# Changing a nanobody against a DUF2442 domain-containing protein

The target is a bacterial DUF2442 domain-containing protein, possibly a single domain of it: MLQPKVTAVKPLPDYKLLLDFETGEKKIFDVGPYIQGDWYGKLRDISVFHTVHIAGHTVAWADGQDIAPHELYDDSVPAS

The starting nanobody, numbered sequentially rather than by an antibody scheme: EVQLVESGGGLVQAGGSLRLSCVASGIIVSMAPMAWYRQPPGNERDWVATIFRDRTYYADSVKGRFTVSRDNAKNTLYLQMNSLEPEDTATYYCWDIERQIWGQGTLVTVSS

Modelled complex:
Amino acid sequence: MLQPKVTAVKPLPDYKLLLDFETGEKKIFDVGPYIQGDWYGKLRDISVFHTVHIAGHTVAWADGQDIAPHELYDDSVPAS
Amino acid sequence: EVQLVESGGGLVQAGGSLRLSCVASGIIVSMAPMAWYRQPPGNERDWVATIFRDRTYYADSVKGRFTVSRDNAKNTLYLQMNSLEPEDTATYYCWDIERQIWGQGTLVTVSS
């Protein structure tokens, strides 16, 4: 099933992301559970965390970490 | 009110250089995480570079050719673009990450 496309991302405190989707939805995604090990653990650095950007149908960070598009939409919660 | 105004775009031959400027008002550029994006004709906006505090980060496609910097006295963010290629042709945008504010963009055209 094709999830809505993310159109904007804003890094929030506590390793959360505010996401805008093409549907007009605003959702909050918690990156915290991903931040472990060598690869994703780099995101713990707040300067690295702020490199988050839209990459196709998902978000990515400067070193190439990304989130599966279906997880980004399905595991995020409404922002209101 | 926060405003971002980009300038410095133009037509340049491949191998050339340009420096883009982003003048900010209503924020202090040195304290804010800032980014450059670009939108090639007919394509989506792509991340180019981020600067936050004393750290800079670059997309692989521009690493080694582009340098982001800032002048705190002028509250201005810069993008120095060297060894330009036709693939770098795009409208370049300055982006305030925390406030989610775009500038209006400046067009860079790289001819072969």

All structures and binding effects here are computed predictions, not measurements.

## Round 1

Q: What is the expected effect of the binder changes R55K and I97T on binding?

A: They are expected to diminish it, so the starting design stays. In the binder's CDR2 loop, Arg55 forms a salt bridge with target Asp45 and rests against Ser47. In CDR3, Ile97 makes a nonpolar contact with target Pro11. Threonine offers that ring less hydrocarbon surface, which may matter, but the variant cannot be placed reliably on the target.

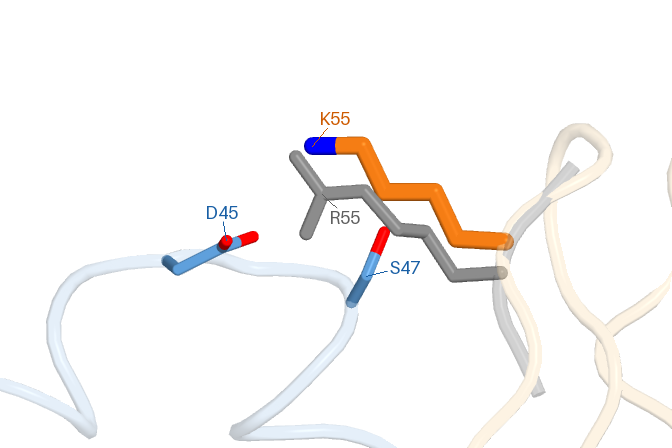
R55K near target Asp45 and Ser47, with the old side chain gray, the new one orange and target residues blue. These views use one predicted model apiece and draw its polar contacts as dashes; the discussion ignores those that don't recur across predictions.

## Round 2

Q: Do Y57H and I97R make this a better binder in the prediction?

A: No, a far worse one is predicted, and the pair is dropped. Tyr57 in CDR2 covers target Ser47, Val48, Thr51 and Ala62. Histidine shrinks that ring, while arginine puts a long, charged side chain where isoleucine meets target Pro11. Either could be costly, and the variant's contacts are too uncertain to say which.

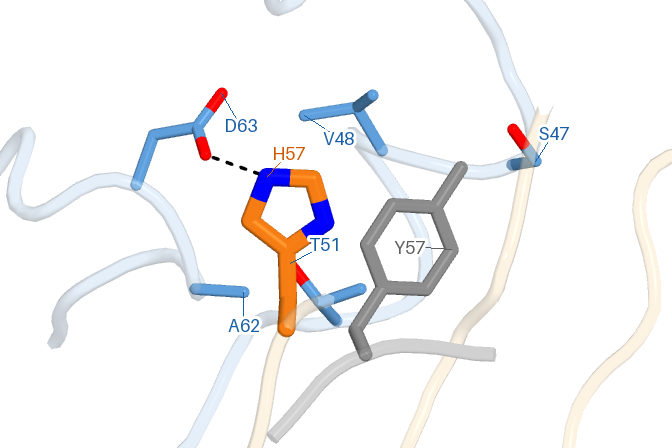
Y57H with target Ser47, Val48, Thr51 and Ala62.

## Round 3

Q: Is the R55K and Y57H variant an improvement or a regression over the best design so far?

A: A predicted improvement, and both changes carry forward. Binder His57 covers the same patch as tyrosine, while Lys55 stays against target Ser47 without the Asp45 salt bridge. Framework Trp47 gains contact with target Thr51, and binder Phe52 leaves target Ser47.

These contacts do not clearly explain the gain. The result does suggest that the position 97 changes account for the earlier setbacks.

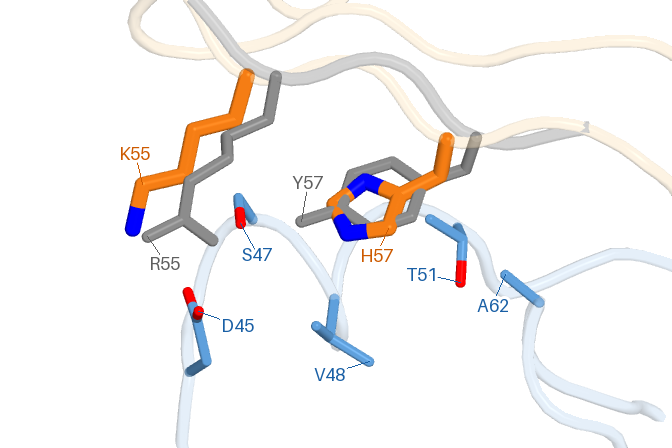
Y57H and R55K with target Asp45, Ser47, Val48, Thr51 and Ala62.

## Round 4

Q: Are P33L and R53Y likely to strengthen binding?

A: No, they are predicted to weaken it, and neither is kept. In CDR1, Leu33 touches target His50 as proline does. In CDR2, Arg53 only grazes target Ile46, and Tyr53 finds no lasting partner. Binder His57 gains a hydrogen bond to target Ser47 but leaves Ala62, and binder Phe52 leaves target Ile46. The lost nonpolar contact may outweigh the new bond.

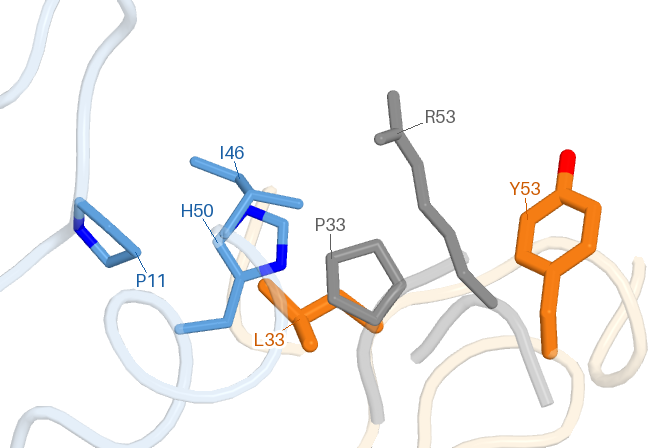
P33L and R53Y with target Pro11, Ile46 and His50.

## Round 5

Q: Which better describes the F52L and H57I variant: a stronger binder than the best design so far, or a weaker one?

A: A much weaker one, by prediction, so it is set aside. Binder Phe52 lies against target Ile46 and His50, and binder His57 spreads over the same helix. With both CDR2 rings replaced by branched aliphatic chains, no dependable binding arrangement emerges. Flat rings may suit this helical surface better.

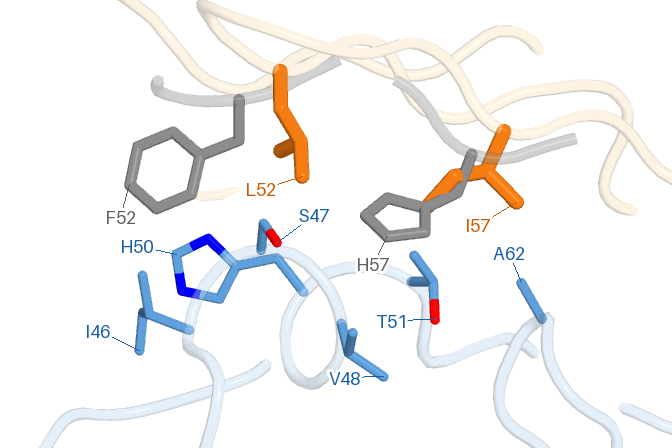
H57I and F52L with target Ile46, Ser47, Val48, His50 and Thr51.

## Round 6

Q: Do R53E and I97W help or hurt?

A: They hurt predicted binding badly and are discarded. R53E reverses a binder charge at the fringe of the interface, near target Ile46. I97W brings a bulky double ring to the position facing target Pro11. Crowding there is plausible, but the modelled complex is too uncertain to show it.

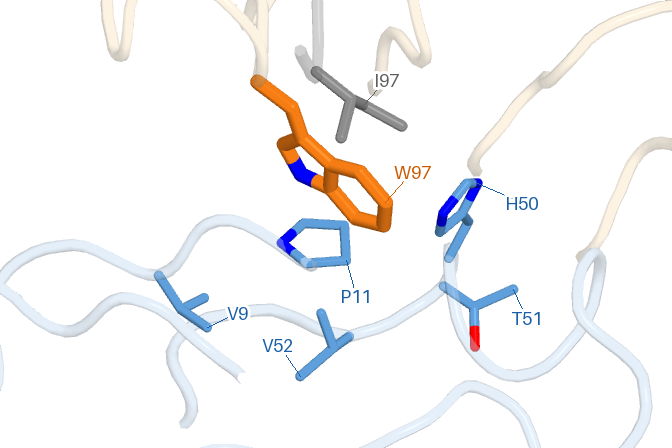
I97W with target Val9, Pro11, His50, Thr51 and Val52.

## Round 7

Q: What is the expected effect of I97Q and E98M on binding?

A: They are expected to diminish it greatly, so the round 3 design stays. Binder Gln97 keeps the contact with target Pro11 and adds a hydrogen bond to the His50 backbone. Its CDR3 neighbour Met98 retains the backbone hydrogen bond to target Lys10, but binder Trp47 loses target Thr51. Removing glutamate's negative charge near a lysine may be the cost, though the contacts alone do not explain so large a drop.

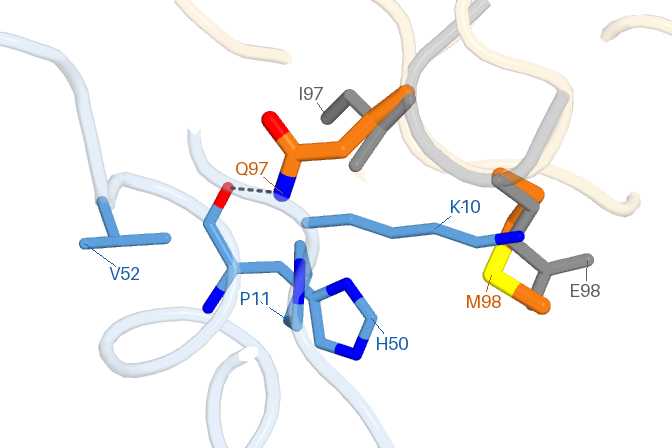
I97Q and E98M with target Lys10, Pro11, His50 and Val52.

## Round 8

Q: Do A32S and R53L make this a better binder in the prediction?

A: Yes, it is predicted to bind better, and both changes carry forward. Binder Leu53 settles against target Ile46, which arginine only brushes. Position 32 in CDR1 makes no stable target contact as either alanine or serine. The new hydrophobic pairing is a plausible explanation, although neither change is tested alone.

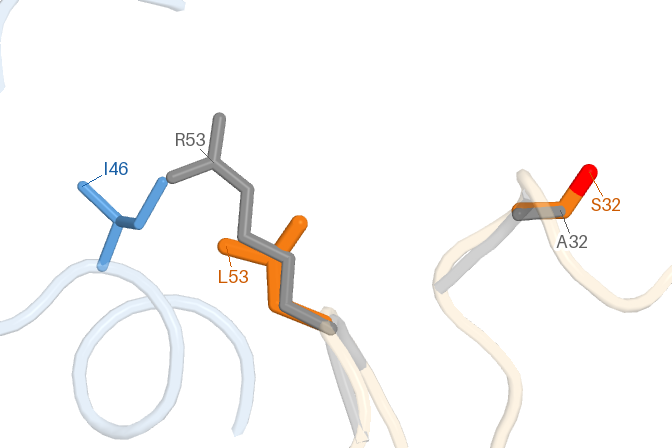
R53L and A32S with target Ile46.

## Round 9

Q: Is the P33T and Q100M variant an improvement or a regression over the best design so far?

A: A predicted regression, and it is dropped. Binder Thr33 trades proline's packing against target His50 for a hydrogen bond. In CDR3, Met100 extends glutamine's contact with target Lys10 to Ala8 and Val9, and binder Phe52 regains target Ser47.

Losses elsewhere may outweigh these additions. Binder Trp47 and Leu53 leave target Thr51 and Ile46, respectively, and binder Lys55 loses a salt bridge to target Asp45 that is present in the round 8 design.

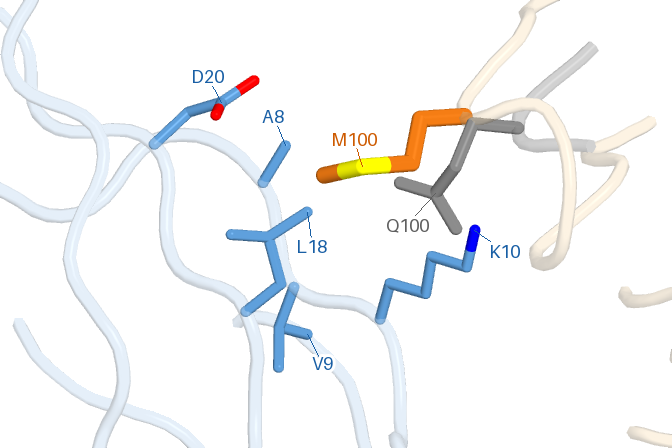
Q100M with target Ala8, Val9 and Lys10.

## Round 10

Q: Are T50I, F52Y and I97Q likely to strengthen binding?

A: Yes, stronger binding is predicted, and all three carry forward. In CDR2, Thr50 touches target Thr51, whereas the more hydrophobic Ile50 meets target His50. Binder Tyr52 keeps a ring against that histidine, although both it and Leu53 lose their packing against target Ile46.

Binder Gln97 again touches target Pro11 and hydrogen-bonds to the His50 backbone, a double role suited to a short hydrocarbon stem with an amide tip. No single change can take the credit, but the result casts suspicion on E98M in round 7.

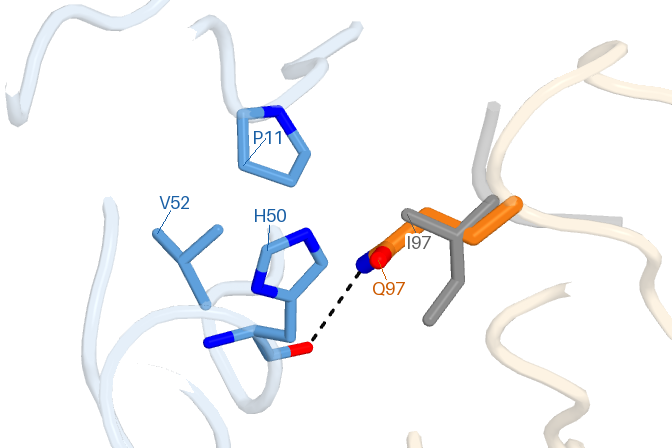
I97Q with target Pro11, His50 and Val52.

## Round 11

Q: Is the Y52H and H57Y variant a stronger binder than the best design so far, or a weaker one?

A: A far weaker one in the prediction, so neither change stays. Binder His52 keeps contact with target His50 and adds a hydrogen bond. Binder Tyr57 preserves histidine's contacts, including a hydrogen bond to target Ser47, and adds Ala62. However, binder Ile50 shifts from target His50 to Thr51, which binder Trp47 no longer touches. That rearrangement may matter, but the contacts do not account for the size of the loss.

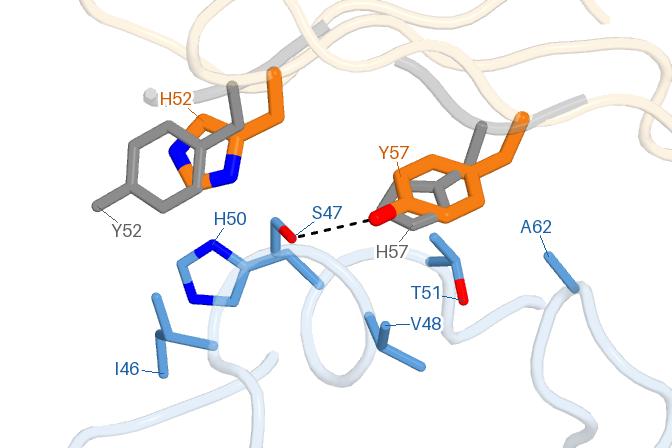
H57Y and Y52H with target Ser47, Val48, His50, Thr51 and Ala62.

## Round 12

Q: Do I50Y and L53W help or hurt?

A: They are predicted to hurt severely and are not kept. Binder Ile50 sits against target His50, while binder Leu53 now only skims target Ile46. Two large aromatic side chains may be more than CDR2 can fit against this helix, though the variant has no trustworthy placement to confirm it.

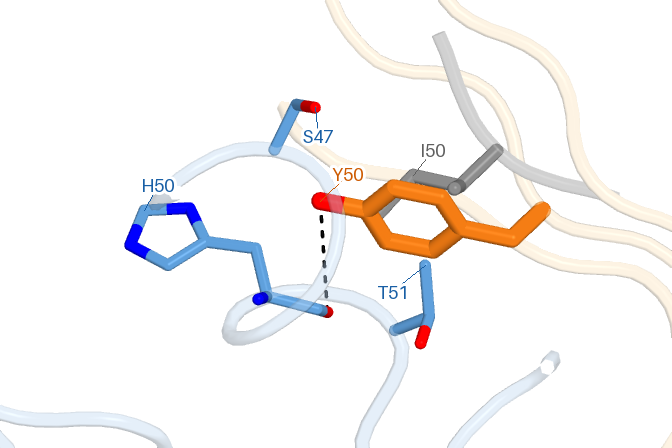
I50Y with target Ser47, His50 and Thr51.

## Round 13

Q: What is the expected effect of I50V and Y52L on binding?

A: They are expected to diminish it sharply, and the pair is rejected. Binder Ile50 and Tyr52 both lean on target His50. Valine is one carbon shorter than isoleucine, and leucine lacks tyrosine's ring and hydroxyl. The new contacts are unresolved, but poorer coverage of the histidine is a reasonable inference. Leucine at binder position 52 also accompanies the large loss in round 5.

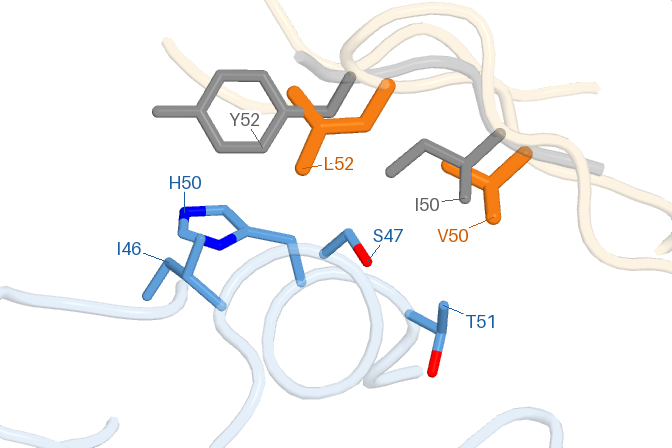
Y52L and I50V with target Ile46, Ser47, His50 and Thr51.

## Round 14

Q: Do Y52F, K55R and Q97Y make this a better binder in the prediction?

A: No, a much worse one is predicted, and none is kept. Binder Phe52 and Arg55 restore starting residues at positions facing target His50 and Ser47. Q97Y replaces the slender amide that reaches the target His50 backbone with a broad ring. The variant's position on the target is uncertain, but excess bulk beside target Pro11 would also fit round 6.

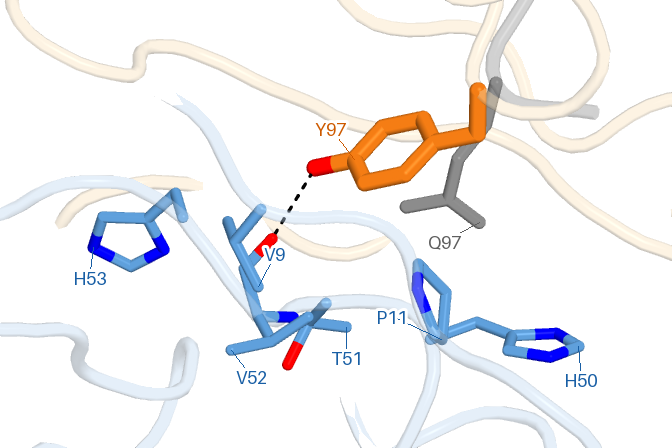
Q97Y with target Val9, Pro11, His50, Val52 and His53.

## Round 15

Q: Is the I50T and E98D variant an improvement or a regression over the best design so far?

A: A predicted regression, so the round 10 design stays. Binder Thr50 returns from target His50 to Thr51. Binder Asp98 keeps the negative charge and the backbone hydrogen bond to target Lys10. Framework Tyr37 gains target His53, and binder His57 gains target Ala62, without making up the difference. The lost packing against target His50 or aspartate's shorter reach could be responsible.

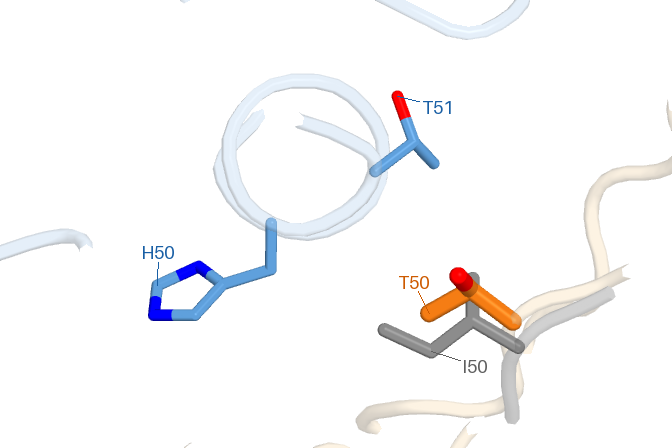
I50T with target His50 and Thr51.

## Round 16

Q: Are I50P and K55Y likely to strengthen binding?

A: No, they are predicted to weaken it greatly, and both are dropped. Proline replaces the isoleucine touching target His50 and may distort the binder's backbone. Tyrosine replaces the flexible lysine beside target Ser47, removing a positive charge near Asp45. Without a reliable structure for the variant, both explanations are tentative.

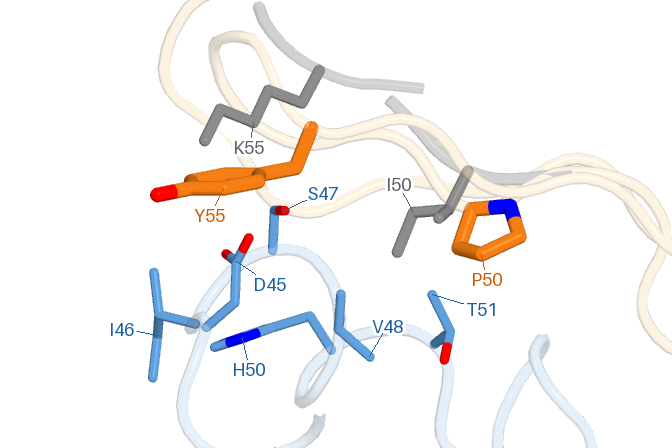
K55Y and I50P laid onto the earlier design's pose, with target Asp45, Ser47, His50 and Thr51.

## Round 17

Q: Which better describes the Y52R and Y58L variant: a stronger binder than the best design so far, or a weaker one?

A: A far weaker one, as modelled, and it is set aside. Y52R exchanges the binder's ring against target His50 for a flexible, charged chain. Tyr58 in CDR2 hardly reaches target Ala62, so leucine removes little direct contact but could alter the loop's support. The new contacts cannot be assigned with confidence, though the result fits a preference for a ring at binder position 52.

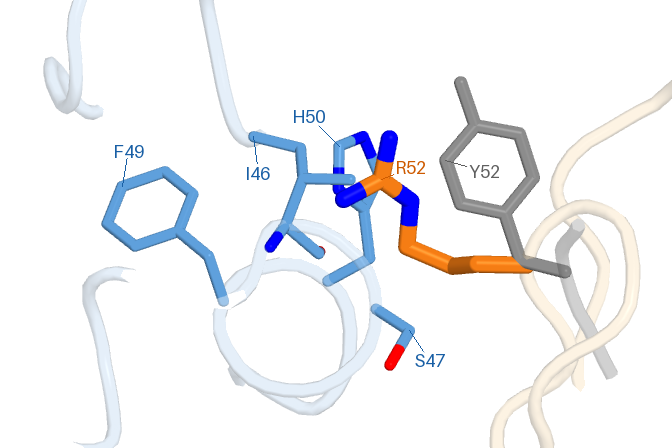
Y52R laid onto the earlier design's pose, with target Ile46, Ser47, Phe49 and His50.

## What this target wants from a binder

The best design overall comes from round 10 and carries A32S, T50I, F52Y, R53L, R55K, Y57H and I97Q. It is predicted to bind far better than the start, with moderate confidence in its interface.

Its sequence is: EVQLVESGGGLVQAGGSLRLSCVASGIIVSMSPMAWYRQPPGNERDWVAIIYLDKTHYADSVKGRFTVSRDNAKNTLYLQMNSLEPEDTATYYCWDQERQIWGQGTLVTVSS

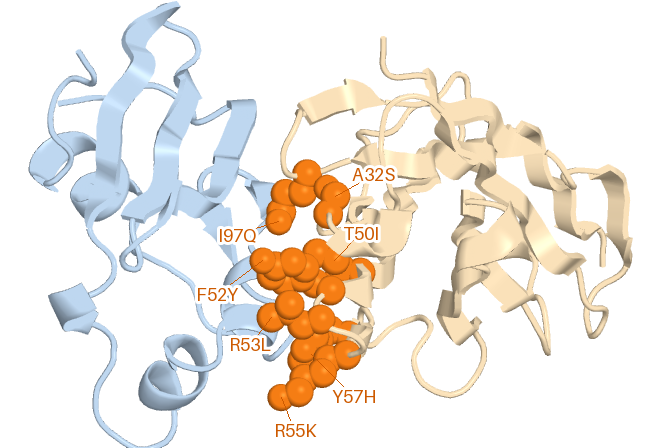
The final complex, with the target pale blue, the binder pale orange and side chains that differ from the start as orange spheres.

The predictions favor a binder that surrounds target His50. Binder Pro33, Ile50 and Tyr52 pack against it, while Gln97 bonds to its backbone and touches target Pro11. The preferred side chains are isoleucine at 50, tyrosine or phenylalanine at 52, and a medium-sized glutamine or isoleucine at 97.

Along the same helix, they favor binder His57 over target Ser47, Val48 and Thr51, with a positive residue at binder position 55. Framework Trp47 supplies a broad ring against target Thr51, His53 and Ala62. At target Lys10, they favor keeping the binder's acidic Glu98 and polar Gln100.

They disfavor variants with leucine, histidine or arginine at binder position 52, arginine or large rings at 97, tyrosine or proline at 50, or methionine at 98. Because every change is tested alongside others, these preferences are inferences. An added contact is not enough by itself, since several variants gain one and still have weaker predicted binding.